This report follows a nanobody designed to bind the HPr family phosphocarrier protein from Candidatus Avisuccinivibrio stercorigallinarum. HPr proteins relay phosphate in the bacterial system that imports sugars. Everything here is computed: the structures are models, and the binding changes are a structure prediction model's judgement of the interface, not laboratory measurements.

Target sequence: MQEFTFELSDPRGIHARPAGILSKFLSRFACDITIGAAEDDQVNAKHLLELMQLPLRQGDTLLMQFSGRDEVEAAEQTERFLSEHF
Starting design: QVQLQESGGGLVQAGGSLRLSCAASGSDTDFNAQGWYRQAPGKLRELVAAIYDDGETAYADSVKGRFTISRDNAKNTVYLQMNSLKAEDTAVYYCNALRLGEDDVDQYWGQGTQVTVSS

Modelled complex:
């Protein structure tokens, strides 16, 4: 399992457009990918509607977890993607 | 474009069942996600159930084991089977559908259907 945290810098949080971009990007990977404010509050990061349900504000820290065959590559590529888009 | 038509709401006694339907019509009905939301008076709208293009489903904790979302692709219709209804399930239920483009998300809503559970 790979994991990292990131700080959400977008003042709008994860709303429809960035949620769609993120879920589409993550769907290229085979591993299970979850996101949330804490380890016990994770949703499937590939699922657009659940992403939009996250009660997140600018400056909140998110935890992402990756489990599967491509977890290392997925975690590395996703961390770069987030820094460029969020 | 896309229109969503809800049906199946109404008044039901506690412990009863209802099935909501959401028929989609128009062009480009290949949605990436479809779901049901509800809003009770004085409360924020909440996601009740979701179904994704890969067939996976998700439910709010308050409805797990009682509600089932399903989809009939031949009819472009999503269903919400609601069993063991409680007074707290009283709300307006909204159908929702999302389609991902290259750089955008198209989101569609139905008009809402009232579900009232009498105790």
């Amino acid at each position: 399992m790979q994991e990292f945290t990131f700080e959400l810098s977008d003042p709008r949080g994860i709303h429809a457009r960035p949620a769609g971009i993120l879920s589409k990007f993550l769907s290229r990977f085979a591993c299970d990918i979850t996101i949330g404010a804490a380890e016990d509050d994770q949703v499937n990061a590939k699922h657009l509607l659940e992403l939009m349900q996250l009660p997140l504000r600018q400056g909140d820290t998110l935890l992402m977890q990756f489990s599967g065959r491509d977890e290392v590559e997925a975690a590395e590529q996703t961390e770069r993607f987030l820094s460029e888009h969020f | 474009q896309v229109q969503l038509q809800e049906s199946g709401g109404g008044l039901v006694q506690a412990g009863g069942s209802l099935r909501l339907s959401c028929a989609a019509s128009g062009s480009d009905t290949d949605f990436n996600a479809q779901g049901w939301y509800r809003q009770a008076p004085g409360k924020l709208r909440e996601l009740v159930a979701a179904i994704y293009d890969d067939g996976e489903t998700a439910y709010a904790d308050s409805v797990k084991g009682r509600f089932t979302i399903s989809r009939d692709n031949a009819k472009n219709t999503v269903y919400l089977q609601m069993n063991s209804l409680k007074a707290e399930d009283t709300a307006v239920y909204y159908c929702n559908a999302l389609r991902l483009g290259e750089d955008d998300v198209d989101q569609y809503w139905g008009q809402g259907t009232q579900v009232t559970v009498s105790s």

Residues are numbered sequentially along each chain, not by an antibody scheme. In the starting model, the nanobody sits over a largely helical face of the target, with target L49 near the middle. A33 in CDR1, framework residues Y37 and L47, and A50 in CDR2 all pack on L49. Y52 in CDR2 packs on target H47 and L49, and its side chain hydrogen-bonds to the backbone of target E50. Nearby, E56 packs on and hydrogen-bonds to H47, while A58 packs on E50. From CDR3, L98 packs on target L48 and L49, and L100 packs on target G20.

Each variant below is compared with the reference, meaning the best design up to that point. An edit is carried forward only when it is predicted to improve on the reference.

## Variant 1: G35M

The edit replaces G35, at the end of CDR1, with methionine. In the reference, this glycine only grazes target L49. G35M is predicted to destabilize the complex with the target strongly. The model finds no reliable placement for the variant, so new contacts cannot be read. A likely reason is size: a long side chain now occupies a spot where there was none, close to the residues that pack on L49. The reference is unchanged.

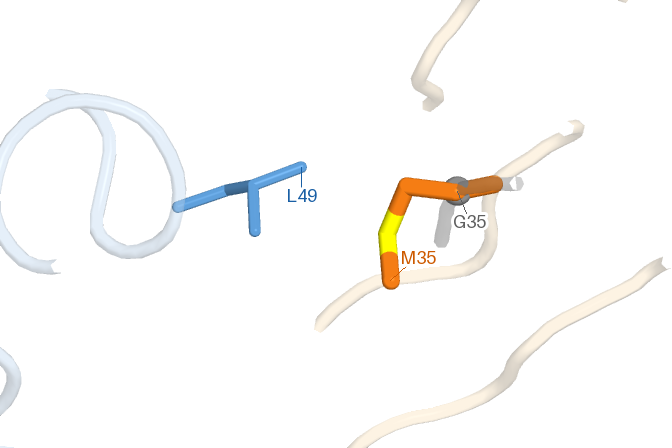
G35M beside target L49, with the old side chain in gray, the new one in orange and the target residue in blue. In every panel, a dashed line is a polar contact in that particular model; only those that persist from model to model count as bonds in the text.

## Variant 2: Y52L and L98M

Two edits are made together. Y52, in CDR2, packs on target H47 and L49 and hydrogen-bonds to the backbone of E50; it becomes leucine. L98, in CDR3, packs on target L48 and L49; it becomes methionine. Predicted binding affinity following Y52L and L98M turns out lower. The binding pose is too uncertain to show what either new residue touches. Leucine cannot make tyrosine's side-chain hydrogen bond, which may contribute, but the pair does not reveal how the loss divides between the edits. The reference stays as it was.

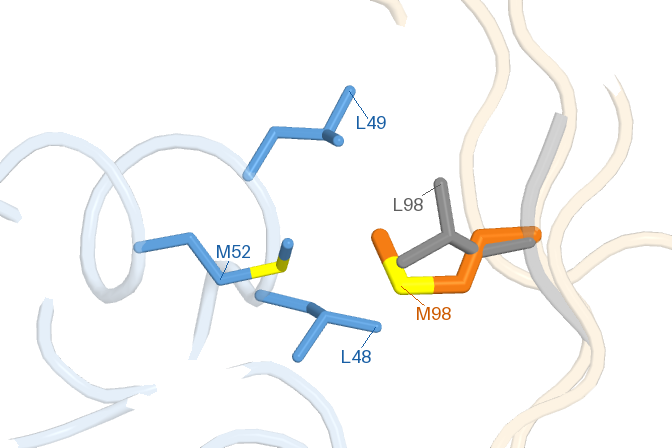
L98M, with the variant laid onto the reference's pose, near target L48, L49 and M52.

## Variant 3: L100P

L100, in CDR3, packs on target G20, and the edit makes it proline. Where L100P is made, this binder's predicted affinity slips. The modelled interface is not dependable enough to list contacts for P100. Proline restricts the backbone, so the loop may no longer hold the shape that the reference uses; this is an inference, not something the model shows. The edit is dropped.

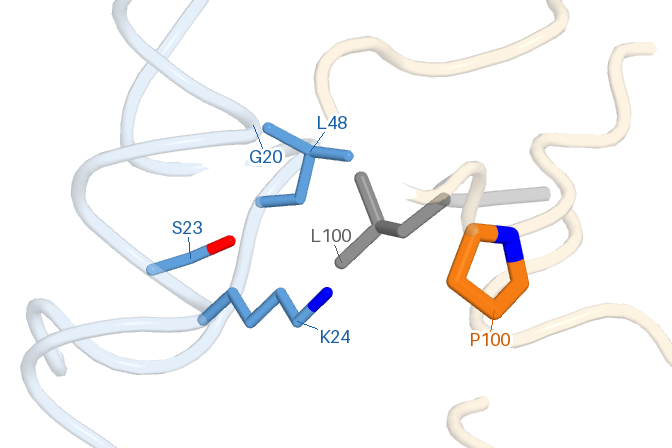
L100P near target G20, S23, K24 and L48.

## Variant 4: E102L

E102 lies further along CDR3 and makes only marginal contact with target K24. The edit replaces its negative charge with a greasy leucine. E102L is predicted to leave the stability of the complex about unchanged. L102 touches K24 just as lightly, and elsewhere the binder's Y37 no longer packs on target L49. Opposite charges might have been expected to matter here, but the contact is probably too slight for that. With no predicted gain, the reference keeps E102.

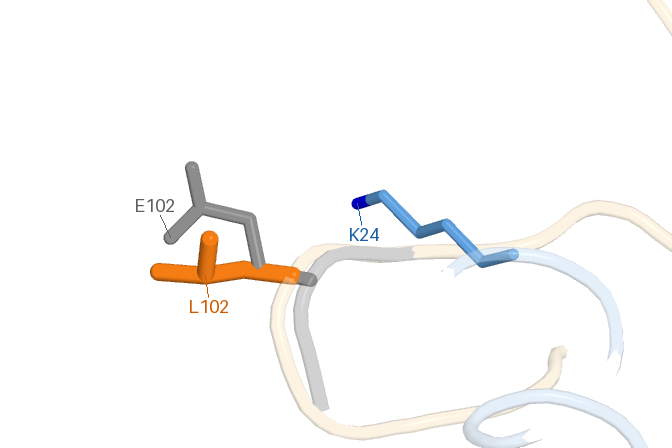
E102L near target K24.

## Variant 5: L100V

Position 100 is edited again, this time to valine. The reference's L100 packs on target G20. Predicted binding affinity following L100V turns out higher. V100 packs on both G20 and K24 of the target. Around it, the binder's A33 and Y52 gain packing on target L48, while Y37 loses its packing on L49. Valine is smaller than leucine yet still hydrophobic, which may let this part of the interface settle more closely. L100V is carried forward, and the design containing it is the new reference.

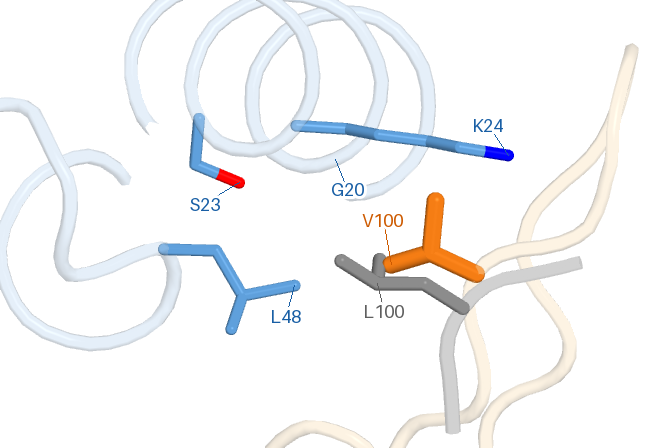
L100V near target G20, S23, K24 and L48.

## Variant 6: Q107P

Q107, near the end of CDR3, brushes against target A16 and M52. The edit makes it proline. Where Q107P is made, this binder's predicted affinity slips. P107 has no lasting contact with the target. The edit removes a polar side chain and stiffens the backbone at once, and either change could be responsible. Q107 is kept.

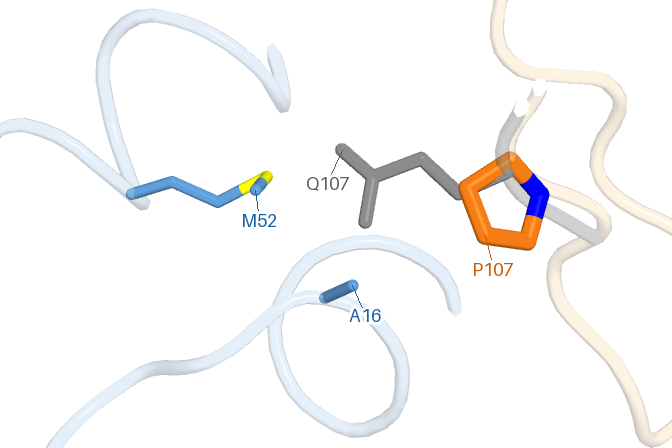
Q107P near target A16 and M52.

## Variant 7: D103E and D104E

These neighbouring CDR3 residues both face target R17. The backbone of D103 hydrogen-bonds to R17, while D104 makes only a faint contact with it. Both aspartates become glutamates, one carbon longer with the same charge. Together, D103E and D104E are predicted to leave the complex about as stable as before. The backbone of E103 keeps the hydrogen bond to R17, although E104 loses its faint contact. Keeping the negative charge near a positive arginine plausibly explains the tolerance. The reference does not change.

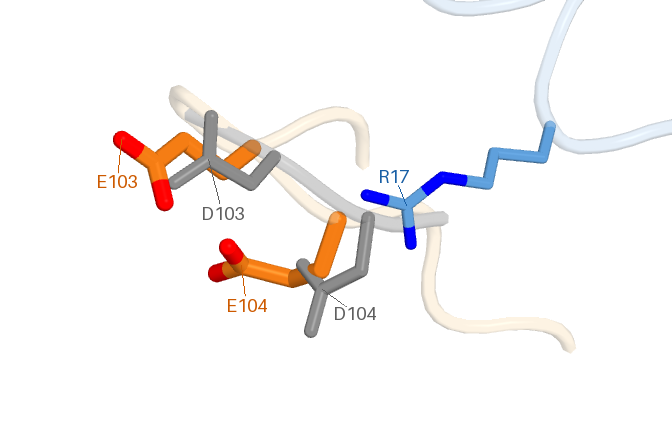
D103E and D104E near target R17.

## Variant 8: L98V

L98, in CDR3, packs in the current reference on target L48, L49 and M52. The edit shortens it to valine. Predicted binding affinity following L98V turns out higher. V98 packs on L48 alone, and the binder's Y52 also gives up its packing on L48. The contact list therefore shrinks while the prediction improves, and contacts do not explain the result. One possibility is that the smaller side chain relieves crowding. L98V joins L100V in the new reference.

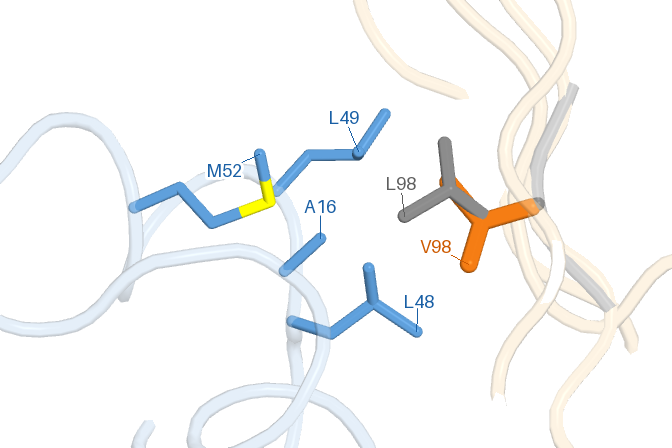
L98V near target A16, L48, L49 and M52.

## Variant 9: Y52D

In the reference, Y52 packs on target H47 and L49, and its side chain hydrogen-bonds to both the backbone and the side chain of E50. The edit puts aspartate there. Where Y52D is made, this binder's predicted affinity falls steeply. The binder moves to a different pose, in which D52 packs only on L49. Binder residues A33, L47 and A50 all lose their packing on L49. In exchange, the side chain of Y37 hydrogen-bonds to the backbone of A16, L47 packs on M52 and A58 packs on Q53. Aspartate lacks the aromatic ring and brings a negative charge towards acidic E50, a likely source of the loss. Y52 remains.

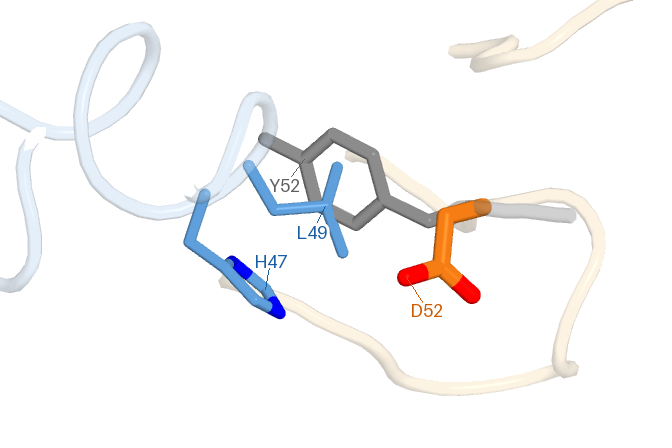
Y52D near target H47 and L49, with the old binder laid onto the new pose.

## Variant 10: Y52V and G101K

Two edits are combined. Y52, with its packing on target H47 and L49 and its hydrogen bonds to E50, becomes valine. G101, a CDR3 residue just within reach of target K24, becomes lysine. Y52V and G101K together are predicted to destabilize the complex strongly. No trustworthy arrangement emerges from the model, so the new contacts are unknown. Valine cannot form tyrosine's side-chain hydrogen bonds, and K101 would bring a positive charge towards K24. Either could hurt, and this pair cannot separate them. Neither edit is kept.

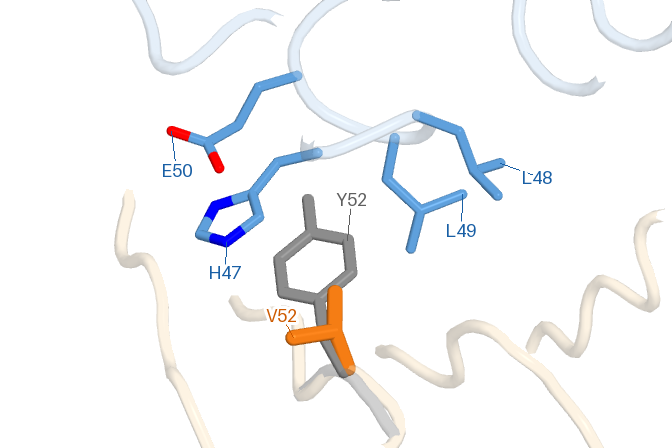
Y52V, with the variant laid onto the reference's pose, near target H47, L48, L49 and E50.

## Variant 11: N32M

N32, in CDR1, has only a glancing contact with target L48. The edit gives it a longer, hydrophobic side chain. Predicted binding affinity following N32M turns out about unchanged. M32 packs on target S23, K24 and L48, so contact is clearly gained without a predicted benefit. Perhaps the gain is offset by the cost of holding a flexible side chain in place, but the contacts do not settle it. The reference retains N32.

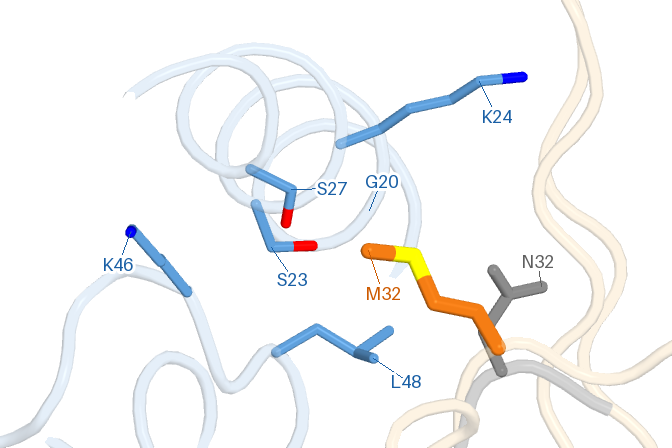
N32M near target G20, S23, K24, S27, K46 and L48.

## Variant 12: Y52T

Here Y52 is edited alone, to threonine. As before, the tyrosine packs on target H47 and L49 and hydrogen-bonds to E50. Where Y52T is made, this binder's predicted affinity drops sharply. The model does not commit to a pose, so T52 has no contacts to report. Threonine keeps a hydroxyl group but is much smaller and has no aromatic ring, which suggests that a hydroxyl alone is not enough. Y52 stays.

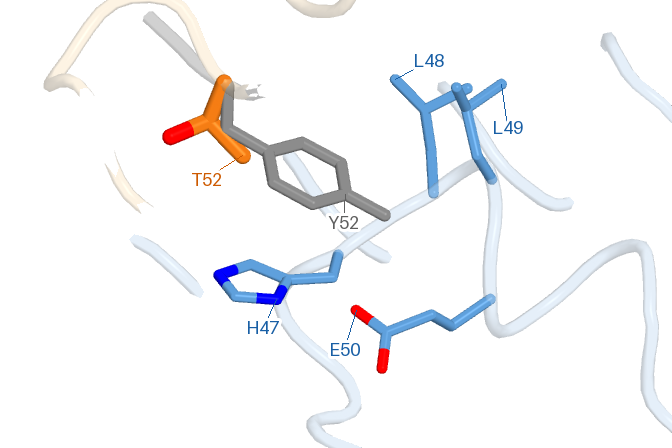
Y52T, with the variant laid onto the reference's pose, near target H47, L48, L49 and E50.

## Variant 13: V100L

This edit returns position 100 to leucine, now with V98 alongside. The reference's V100 packs on target G20 and K24. V100L is predicted to destabilize the complex with the target. L100 packs on G20 and L48 but not on K24, and the binder's V105 loses its packing on target R17. The larger side chain probably fits this spot less well, in line with the earlier comparison of the two residues. V100 is retained.

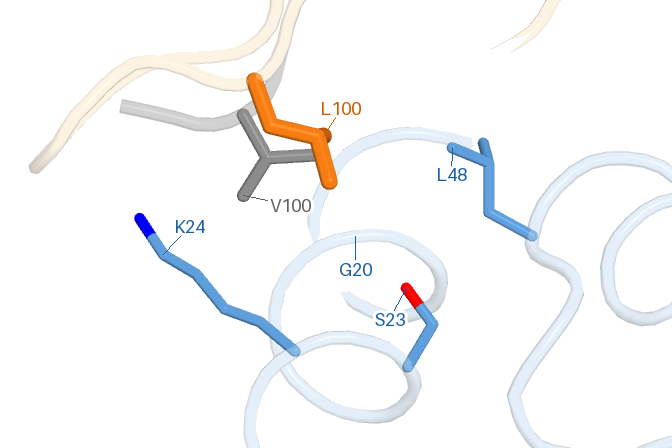
V100L near target G20, S23, K24 and L48.

## Variant 14: Y52R and D103V

Two edits are paired. Y52, packed on target H47 and L49 and hydrogen-bonded to E50, becomes arginine. D103, which sits lightly against target R17 in this reference, becomes valine. Predicted binding affinity following Y52R and D103V turns out much lower. The prediction is too unsure of the pose to give contacts for either residue. Arginine could in principle attract E50, but it lacks tyrosine's aromatic ring, and D103V removes a negative charge near R17. The two effects cannot be separated. The reference stands.

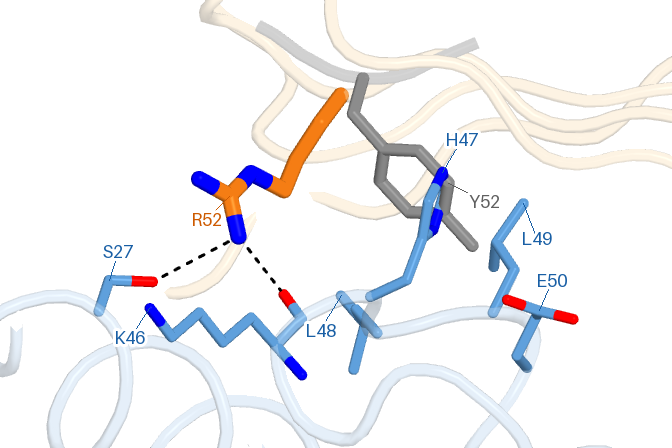
Y52R near target S27, K46, H47, L48, L49 and E50.

## Variant 15: A58L

A58, in CDR2, packs on target E50. The edit enlarges it to leucine. Where A58L is made, this binder's predicted affinity falls by a large margin. L58 still packs on E50, but the binder's L47 and A50 lose their packing on L49, and Y52 loses its hydrogen bond to the E50 side chain. The added bulk probably pushes the neighbouring contacts apart. A58 is kept.

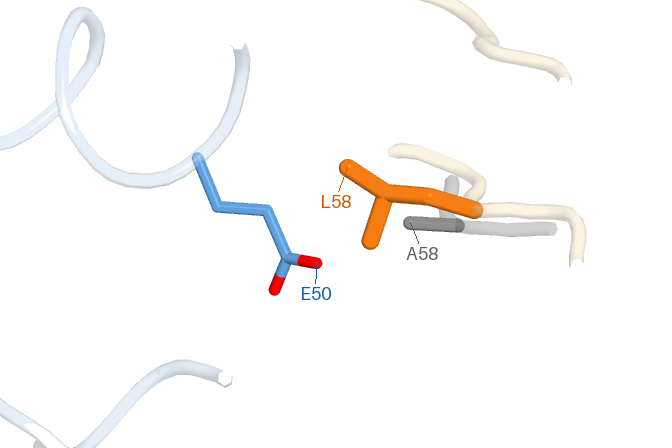
A58L near target E50.

## Variant 16: D104G

D104, in CDR3, has a faint contact with target R17. The edit removes its side chain. D104G is predicted to destabilize the complex with the target. G104 still lies just within reach of R17, so the contacts hardly differ. Losing a negative charge near the arginine is a plausible cause, though added flexibility in the loop could also contribute. The reference keeps D104.

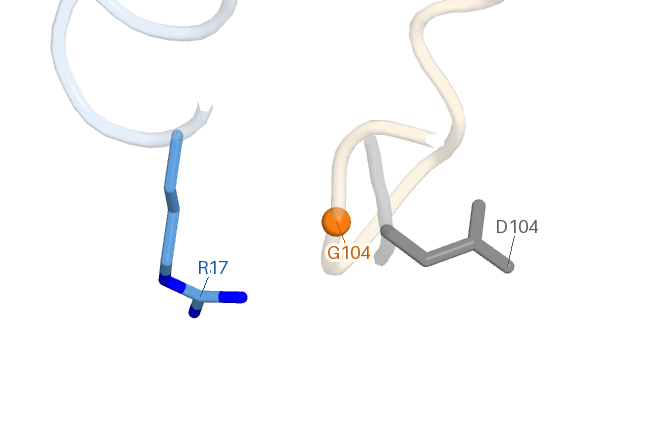
D104G near target R17.

## Variant 17: D54N and E56D

Two CDR2 edits are made together. D54 has no lasting contact with the target and becomes asparagine. E56 packs on and hydrogen-bonds to target H47, and it becomes the shorter aspartate. Predicted binding affinity following D54N and E56D turns out higher. N54 still has no lasting contact, while D56 preserves both the packing and the hydrogen bond to H47. These contacts do not explain the improvement, and the pair does not show which edit matters. Both are carried forward into the new reference.

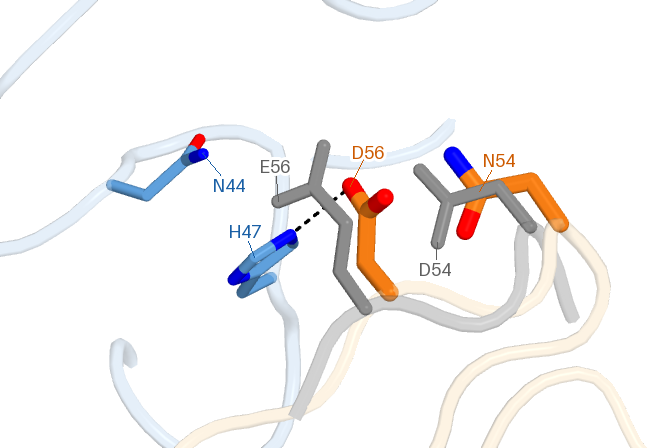
D54N and E56D near target N44 and H47.

## Variant 18: D28I

D28, in CDR1, has no lasting contact with the target. The edit swaps its charge for a bulky hydrophobic side chain. Where D28I is made, this binder's predicted affinity is about the same. I28 makes no lasting contact either, so distance from the interface is the simplest explanation. D28 stays in the reference.

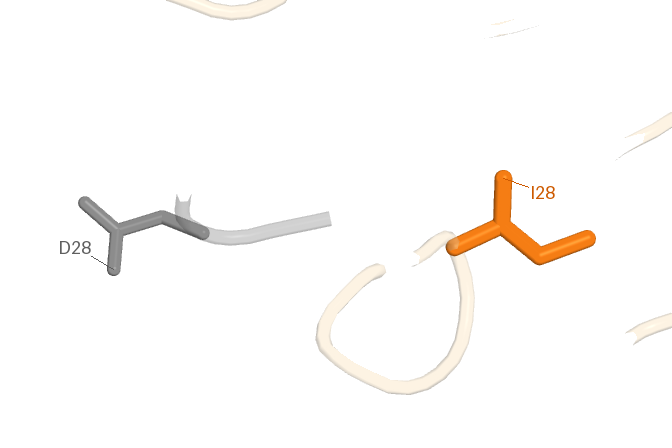
D28I, with the old binder laid onto the new pose and no target residue close enough to be drawn.

## Variant 19: Y52D

Aspartate is placed at position 52 again, now in the updated reference. Here Y52 packs on target H47 and L49, and its side chain hydrogen-bonds to the backbone of L49 and E50 and to the E50 side chain. Y52D is predicted to destabilize the complex strongly. The pose shifts, leaving D52 packed on L49 alone. The binder's A33 and L47 lose their packing on L49, and D56 loses its hydrogen bond to H47. Y37 now packs on target H15 and hydrogen-bonds through its side chain to the backbone of A16, while L44 packs on P11. Loss of the aromatic ring and a negative charge near E50 remain the likely causes. The reference is unchanged.

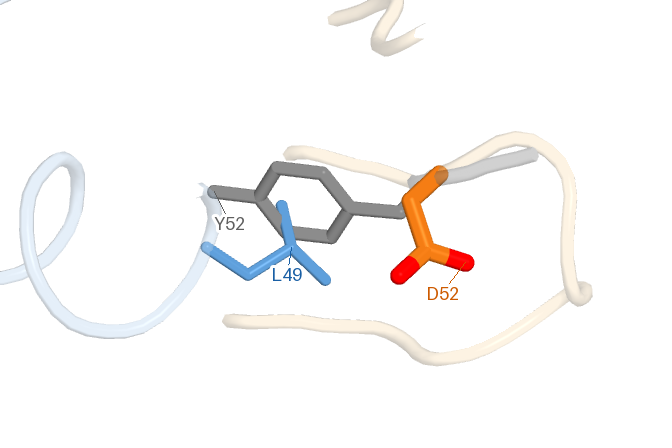
Y52D near target L49, with the old binder laid onto the new pose.

## Final design

The best design is the one reached with D54N and E56D, which also carries L98V and L100V. It is predicted to bind far better than the starting design, and its modelled interface is moderately confident.

Final design: QVQLQESGGGLVQAGGSLRLSCAASGSDTDFNAQGWYRQAPGKLRELVAAIYDNGDTAYADSVKGRFTISRDNAKNTVYLQMNSLKAEDTAVYYCNAVRVGEDDVDQYWGQGTQVTVSS

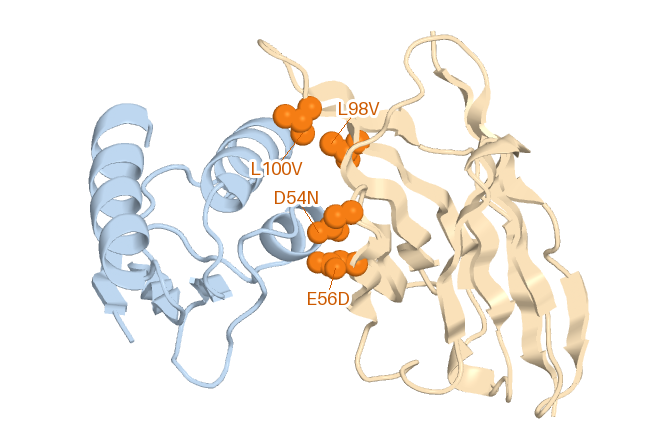
The whole final complex, with the target in pale blue, the binder in pale orange and the side chains that differ from the start as orange spheres.

## What this target asks of a binder

The predictions favor a compact hydrophobic patch over target L49, built from A33, L47 and A50, with tyrosine at position 52 beside it. Tyrosine combines an aromatic ring with side-chain hydrogen bonds to the target. Aspartate and threonine, each tested alone there, are both predicted to be much worse. Leucine, valine and arginine also accompany losses, but only alongside a second edit.

Small residues are favored where space seems short: glycine at 35 and alanine at 58, where methionine and leucine respectively are predicted to cost a great deal. In CDR3, valine is favored at 98 and 100. At 100 it is preferred to leucine in both directions tested, and proline is best avoided. At 98 valine improves on leucine, while methionine was tried only with Y52L.

Near target R17, acidic residues at 103 and 104 look suitable. Changing both to glutamate is tolerated, whereas glycine at 104 is unfavorable; valine at 103 was tried only together with Y52R. An acid at 56 can engage target H47, but whether aspartate is better than glutamate remains open, because E56D was tested only with D54N. Glutamine is preferred to proline at 107.

Positions 28, 32 and 102 tolerate the hydrophobic edits tried, with no predicted gain. The case of N32M is a useful caution: extra contacts alone do not ensure stronger predicted binding.